Residue replacements in a nanobody modelled against a toxin-antitoxin system protein

A methionine on a helix of the target lay against both the framework and CDR3 of the starting nanobody. Beyond it, the largely helical site continued through small residues to a group of tryptophans, with charged side chains along its margins. The target was a toxin-antitoxin system protein from the Terrabacteria group, possibly a single domain of it. All structures and binding effects here were model predictions, and experiments might show otherwise.

Target sequence: MATTTVRVKTKTHQALRERAKERGESLTDTLDHLVEEDRRQRMIEGAQKAWAALREDPEAWAEWQAEMALWDSTSADGLEDESDVEW

Starting nanobody sequence: QVQLQESGGGLVQAGGSLRLSCAASGTNFGSSFMGWYRQAPGKERELVAGILTERVILYADSVKGRFTISRDNAKNTVYLQMNSLKPEDTAVYYCAVVELGPYNPEILGIYWGQGTQVTVSS

Here is the predicted structure of the unmutated complex.
């Protein structure tokens, strides 16, 4: 495992140690997890931007709603049993 | 379990083209934002292109006009066609999927693959 060292402010080091202790993990693993959380947040931001663009385009939004409604109808087709339960 | 498998990376001369593929399995991706992120040495991972629907597509400014994202819902696969490649495009490219609620932007899951190397030589 390749590793390196960095200088951190004393308060940051204390916060990292407390988080690592709380989670039962090494300081190195804590840093890896924080970096991964940041990467996940950036992916969320991208998805939120796309969602906003979807909602700002009435034709795209209508198409999306129709596809989601079709998906719900198709998923419900697996219900059978006795009855012709209407959807 | 959601799994993403990237392919199509490699070494190419500046001005050349590559096509990346990412096959997804393990869930229905119909309400997902799918895309490509890249990470060059010493840099943060950044969005390159993302697609929510065929009408809702995002591109980084640095790749507009050169890269095209598309998806094939029947194959649960997203593609990135990369044309007019530059040395600055050298990076590991990661496929990413953000699973969304169908009627609200609730995040249901976040996934990405192991990455594929793209190297563009002068």
């Amino acid at each position: 495992m390749a590793t390196t060292t960095v200088r951190v402010k004393t308060k940051t080091h204390q916060a990292l140690r407390e988080r690592a202790k709380e989670r039962g993990e090494s300081l190195t693993d804590t840093l890896d997890h924080l970096v991964e959380e940041d990467r996940r947040q950036r992916m969320i931001e991208g998805a939120q931007k796309a969602w906003a663009a979807l909602r700002e385009d009435p034709e795209a939004w209508a198409e999306w709603q129709a596809e989601m409604a079709l998906w719900d109808s198709t998923s419900a087709d697996g219900l059978e049993d006795e009855s012709d339960v209407e959807w | 379990q959601v799994q993403l498998q990237e392919s199509g990376g490699g070494l190419v001369q500046a001005g050349g083209s590559l096509r990346l593929s990412c096959a997804a399995s393990g869930t229905n991706f119909g309400s997902s934002f799918m895309g490509w992120y890249r990470q060059a040495p010493g840099k943060e991972r950044e969005l390159v292109a993302g697609i929510l629907t065929e009408r809702v597509i995002l591109y980084a400014d640095s790749v507009k006009g050169r890269f095209t994202i598309s998806r094939d819902n029947a194959k649960n696969t997203v593609y990135l066609q990369m044309n007019s490649l530059k040395p600055e495009d050298t990076a590991v490219y990661y496929c990413a999927v953000v699973e969304l609620g169908p009627y609200n932007p609730e995040i249901l899951g976040i996934y990405w693959g192991q990455g594929t190397q793209v190297t563009v030589s002068s």

Residues were numbered sequentially along each chain, not by an antibody scheme. Each mutant carried one replacement in the nanobody and was compared with the incumbent, the best design up to that point.

(1) Threonine in place of Asn104 left the ranking essentially unchanged. Both small polar side chains only grazed target Trp51 from CDR3, so there was probably little to gain or lose. The starting design remained the incumbent.

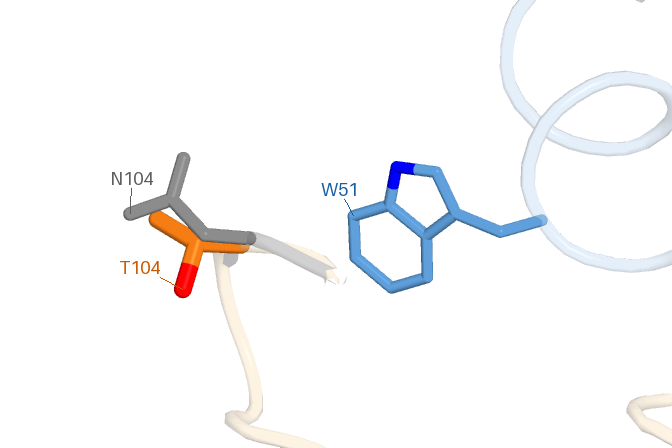
Threonine (orange) in place of Asn104 (gray), with target Trp51 (blue). Only one of the repeated predictions is pictured each time, with dashes for its possible hydrogen bonds; the text goes by what most predictions agree on, which may be fewer bonds.

(2) With tyrosine in place of Asn28, the mutant ranked about level with the incumbent. This CDR1 position rested against target Trp71 before and after. Pairing aromatic rings can be favorable, but it brought no evident benefit here, and asparagine stayed.

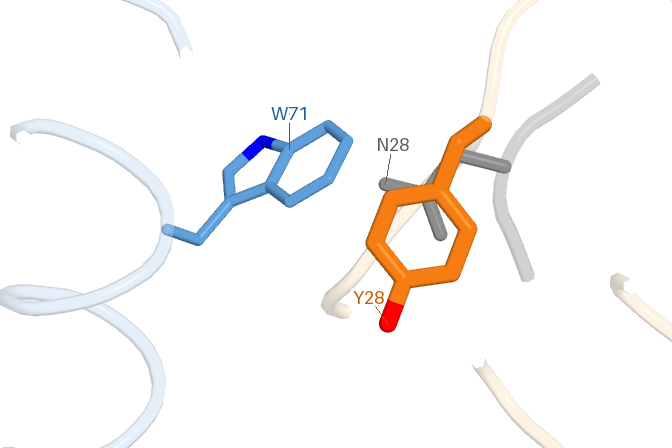
Tyrosine in place of Asn28, with target Trp71.

(3) Tyrosine in place of Ile110 made no appreciable difference to predicted binding. In CDR3, isoleucine had touched target Arg40, Met43 and Ile44; tyrosine kept Arg40 and Met43 but lost Ile44. Framework Tyr37 gained a hydrogen bond to the backbone of target Met43, while nanobody Tyr103 lost its bond to target Asp72. These changes may have offset each other, and the replacement was not kept.

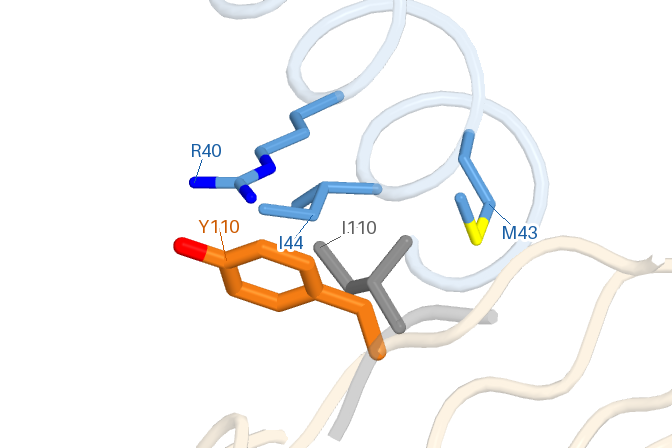
Tyrosine in place of Ile110, with target Arg40, Met43 and Ile44.

(4) The mutant with valine in place of Pro102 was predicted to bind more weakly. Valine preserved this CDR3 residue's backbone hydrogen bond to target Trp64 and its contact with Met68, but nanobody Ile107 came away from target Ile44. The cost may therefore have arisen further along the loop, and proline was retained.

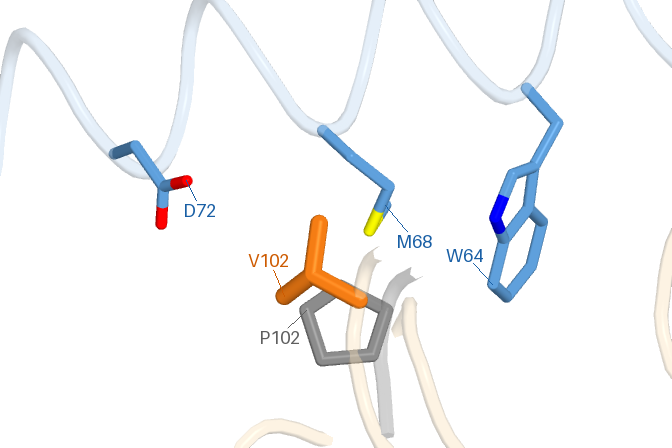
Valine in place of Pro102, with target Trp64, Met68 and Asp72.

(5) Alanine in place of Leu52 ranked far lower. From CDR2, leucine had nestled among target Ala50, Trp51, Leu54 and Trp64, whereas the mutant could not be placed reliably on the target. A lone methyl group was presumably too small to fill this hydrophobic pocket.

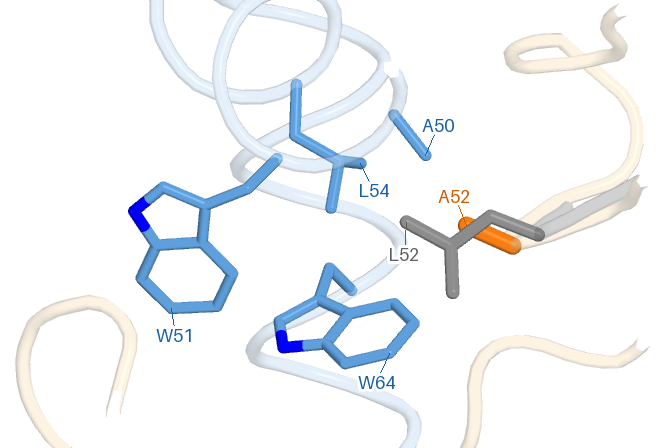
Alanine in place of Leu52, with target Ala50, Trp51, Leu54 and Trp64.

(6) Serine in place of Leu52 was predicted to bind much more weakly. Again, no dependable binding arrangement emerged. Besides being short, serine offered a hydroxyl group to largely nonpolar surroundings, which probably could not make up for the lost leucine contacts.

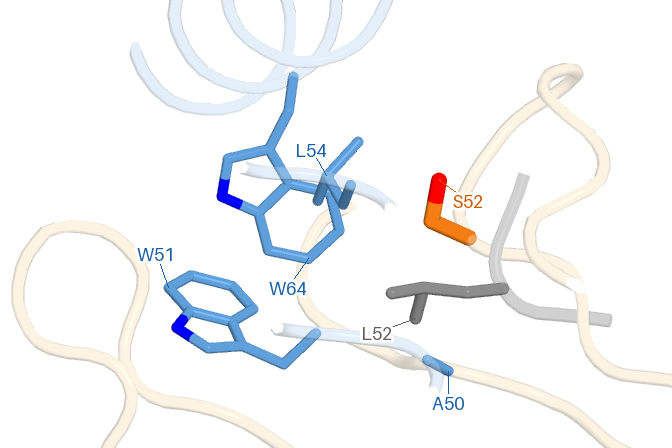
Serine in place of Leu52, with target Ala50, Trp51, Leu54 and Trp64.

(7) With tryptophan in place of Leu52, the mutant ranked far below the incumbent. Its position on the target was also uncertain, so its contacts could not be assigned. Since tryptophan is hydrophobic but bulky, the result suggested that the pocket demanded a particular size and shape. Leucine stayed.

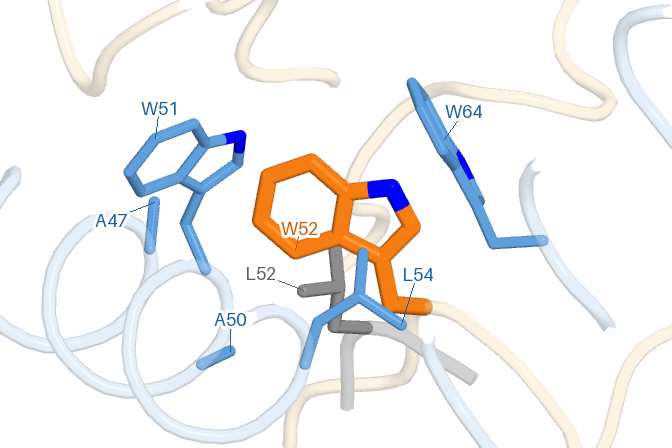
Tryptophan in place of Leu52, with target Ala47, Ala50, Trp51, Leu54 and Trp64.

(8) Alanine in place of Ile110 was predicted to bind more tightly, and this mutant became the incumbent. The smaller side chain still reached target Arg40, Met43 and Ile44, and framework Tyr37 gained a hydrogen bond to the Met43 backbone. Alanine may have let the nanobody settle more comfortably against the helix. The new bond alone was an unlikely explanation, because it had also appeared with tyrosine at position 110 without improving the rank.

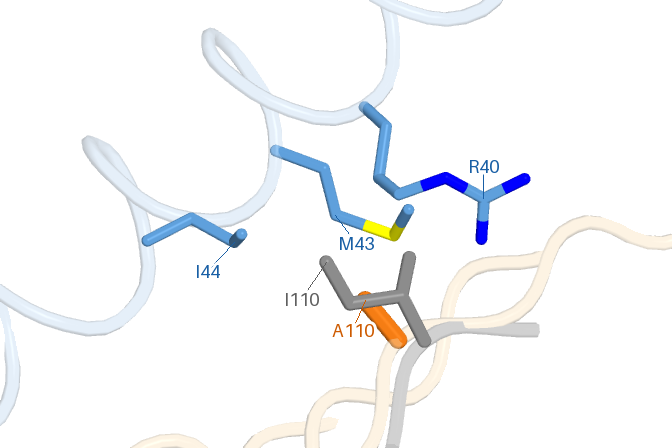
Alanine in place of Ile110, with target Arg40, Met43 and Ile44.

(9) Glutamine in place of Tyr111 ranked much the same as the new incumbent. Either residue made only glancing contact with target Met43, suggesting that the aromatic ring at this CDR3 position contributed little. Tyrosine was left in place.

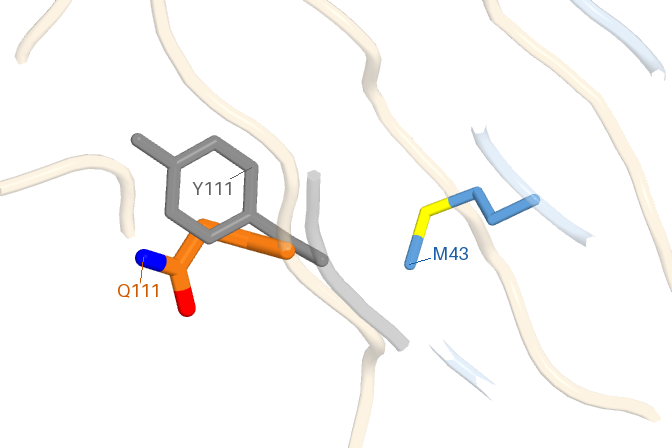
Glutamine in place of Tyr111, with target Met43.

(10) The mutant carrying phenylalanine in place of Leu52 ranked lower and was dropped. The ring kept leucine's contacts with target Trp51, Leu54 and Trp64 but missed Ala50, and nanobody Ala110 lost touch with target Met43. Phenylalanine thus seemed to enter the pocket at some cost to the wider fit, consistent with a preference for a medium-sized, branched side chain.

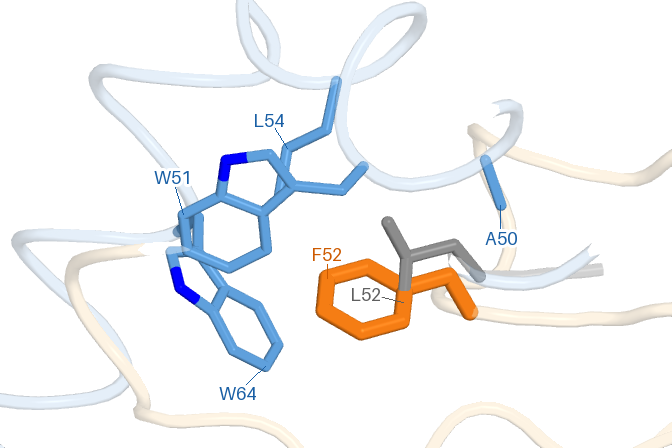
Phenylalanine in place of Leu52, with target Ala50, Trp51, Leu54 and Trp64.

(11) Predicted binding was about the same with tryptophan in place of Phe33. In CDR1, both rings covered target Gly46, Ala47 and Ala50, small residues that leave room for a flat side chain. Elsewhere, nanobody Tyr37 lost its hydrogen bond to the target Met43 backbone, and nanobody Leu58 parted from target Ala50. The larger ring was accommodated without net gain and was not adopted.

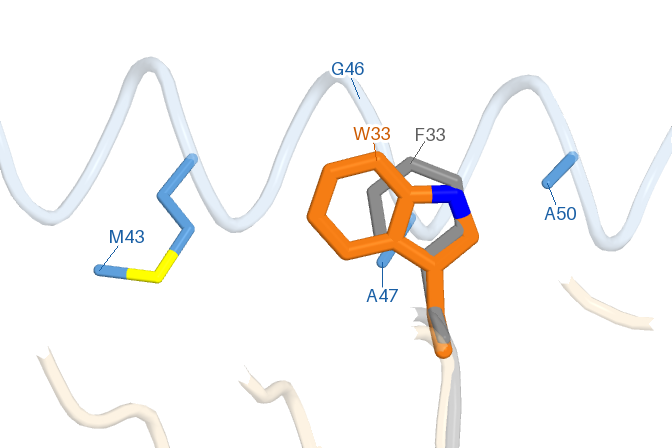
Tryptophan in place of Phe33, with target Met43, Gly46, Ala47 and Ala50.

(12) Tryptophan in place of Pro102 ranked on a par with the incumbent. It kept the backbone hydrogen bond to target Trp64 and the Met68 contact, and added packing against Trp64, Glu67 and Trp71. The broader contact did not earn it a place, but showed that proline was not indispensable, despite the valine result.

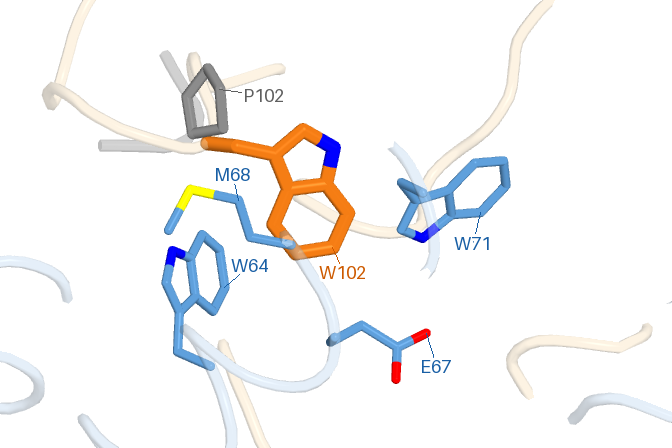
Tryptophan in place of Pro102, with target Trp64, Glu67, Met68 and Trp71.

(13) Leucine in place of Phe33 was predicted to bind more weakly. It still met target Ala47 and Ala50 but no longer reached Gly46. Both aromatic residues had covered that glycine, so a broad ring probably suited this shallow stretch of helix better. Phenylalanine was retained.

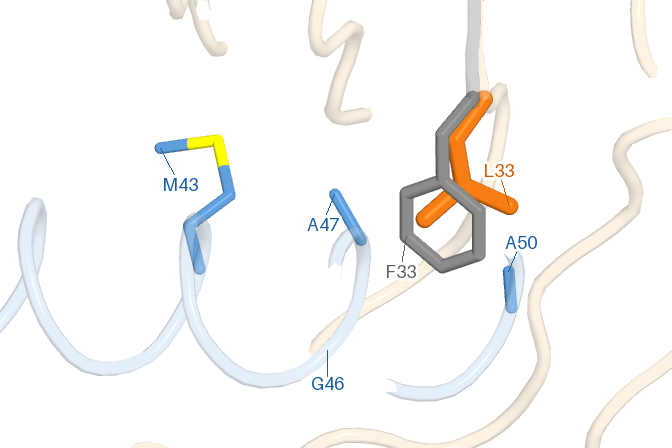
Leucine in place of Phe33, with target Met43, Gly46, Ala47 and Ala50.

(14) With asparagine in place of Ile107, the mutant ranked lower and was set aside. The CDR3 isoleucine had leaned on target Ile44, whereas asparagine made no lasting contact with the target. Loss of this hydrophobic pairing was the likely cause, and it had also accompanied the drop with valine at position 102.

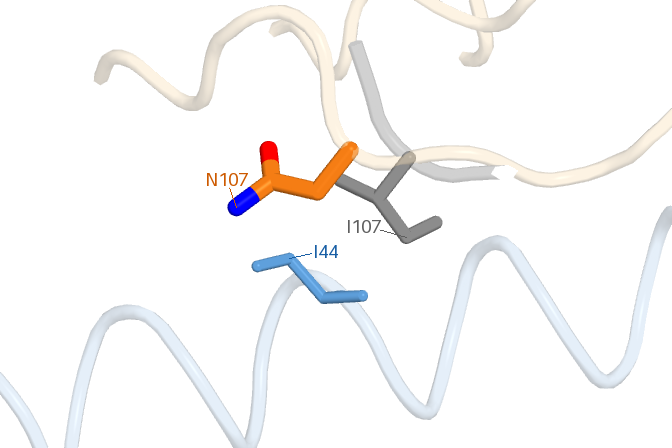
Asparagine in place of Ile107, with target Ile44.

(15) Glycine in place of Tyr103 scarcely altered the ranking. The tyrosine's contact with target Met68 and hydrogen bond to Asp72 disappeared, and glycine merely brushed target Trp51. Nanobody Pro102 also lost its backbone hydrogen bond to target Trp64, but nanobody Leu100 now pressed against Trp51. A rearrangement of CDR3 may have compensated for the losses. The incumbent kept its tyrosine.

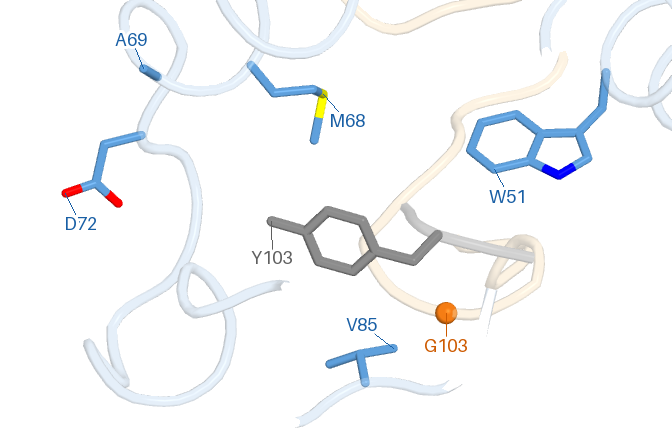
Glycine in place of Tyr103, with target Trp51, Met68, Ala69, Asp72 and Val85.

(16) The mutant with phenylalanine in place of Asn28 was predicted to bind about as tightly as the incumbent. In that design, unlike the starting one, Asn28 had no persistent target contact, and phenylalanine only skimmed target Trp71. As with tyrosine, a ring at this apparently peripheral position added little, and it was not carried forward.

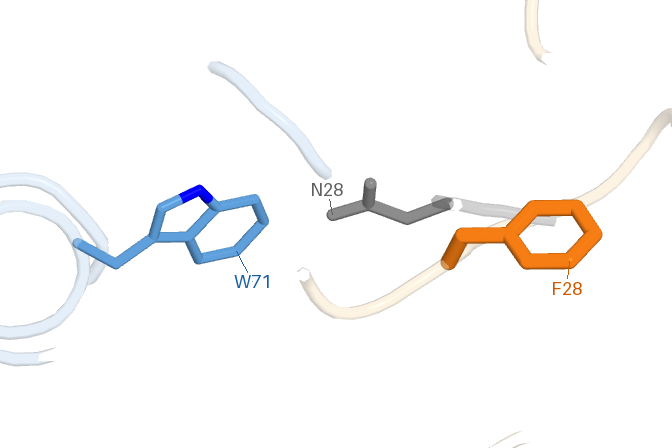
Phenylalanine in place of Asn28, with target Trp71.

(17) Phenylalanine in place of Ala110 ranked far lower. It touched target Arg40, Met43 and Ile44 just as alanine did, so the contacts did not explain the drop. Crowding was plausible, since alanine had outranked the larger isoleucine. Size could not be the whole explanation, however, because the similarly bulky tyrosine had matched isoleucine. Alanine was kept.

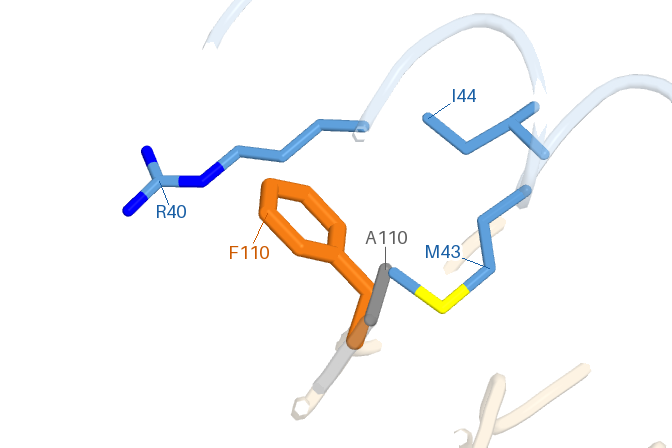
Phenylalanine in place of Ala110, with target Arg40, Met43 and Ile44.

(18) Phenylalanine in place of Leu100 left predicted binding roughly where it was. The ring turned slight CDR3 contacts with target Ala47 and Trp51 into firmer packing. As at position 102, added aromatic contact did not raise the rank, and the incumbent stood.

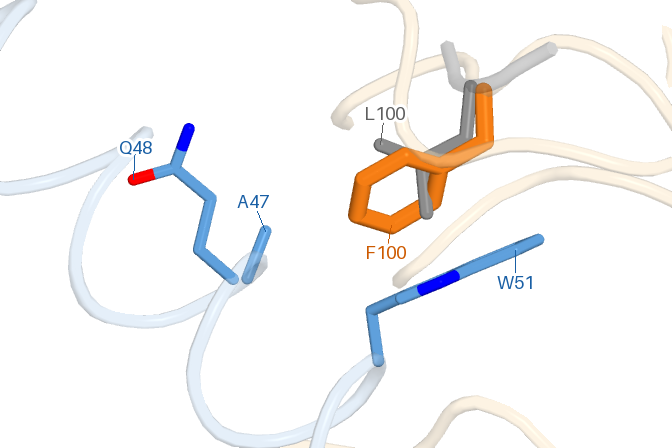
Phenylalanine in place of Leu100, with target Ala47, Gln48 and Trp51.

(19) With glycine in place of Pro105, the mutant was predicted to bind more tightly and became the incumbent. Proline had lain against target Trp51, which glycine touched only lightly, so the contacts did not account for the gain. Exchanging a rigid residue for a flexible one may have allowed CDR3 to adopt a less strained conformation.

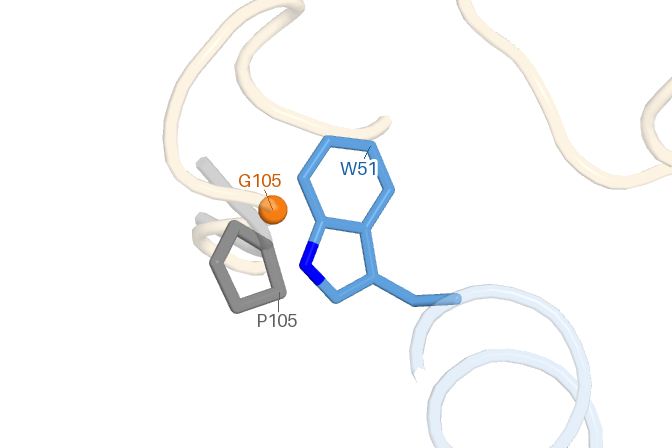
Glycine in place of Pro105, with target Trp51.

The best design overall therefore combined alanine in place of Ile110 with glycine in place of Pro105. It ranked far higher than the starting design, and its interface was predicted with moderate confidence.

Final nanobody sequence: QVQLQESGGGLVQAGGSLRLSCAASGTNFGSSFMGWYRQAPGKERELVAGILTERVILYADSVKGRFTISRDNAKNTVYLQMNSLKPEDTAVYYCAVVELGPYNGEILGAYWGQGTQVTVSS

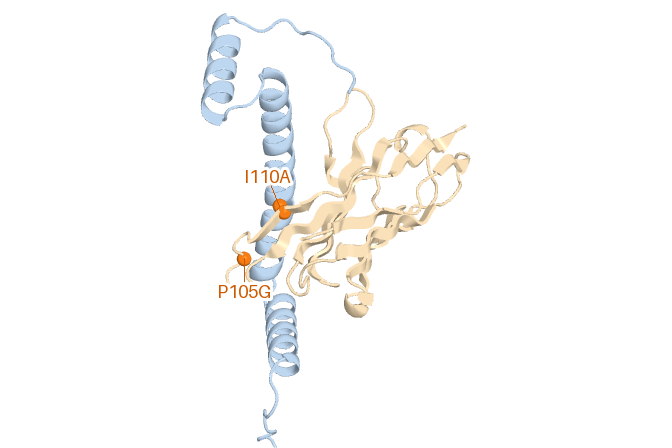
The final complex, with the target in pale blue, the nanobody in pale orange and the side chains that differ from the start as orange spheres.

For this target, the predictions favored a closely fitted hydrophobic interface. The nanobody needed leucine at position 52 for the pocket of target Ala50, Trp51, Leu54 and Trp64, an aromatic ring at 33 over target Gly46, Ala47 and Ala50, and hydrophobic Ile107 against target Ile44. Alanine was preferred at 110, beside target Met43, and glycine at 105. Nanobody Tyr37, Ala96, Val98 and Trp112 also surrounded that methionine, while nanobody Glu44 formed a salt bridge with target Arg42, and nanobody Arg55 with target Asp57, Glu59 and Glu63; none of these positions was varied.

The predictions argued against small or aromatic residues at nanobody position 52, phenylalanine at 110, leucine at 33, asparagine at 107 and valine at 102. The replacements tried at 28, 100, 103, 104 and 111 mattered little. Both predicted gains came from smaller CDR3 residues, and no added aromatic bulk raised the rank.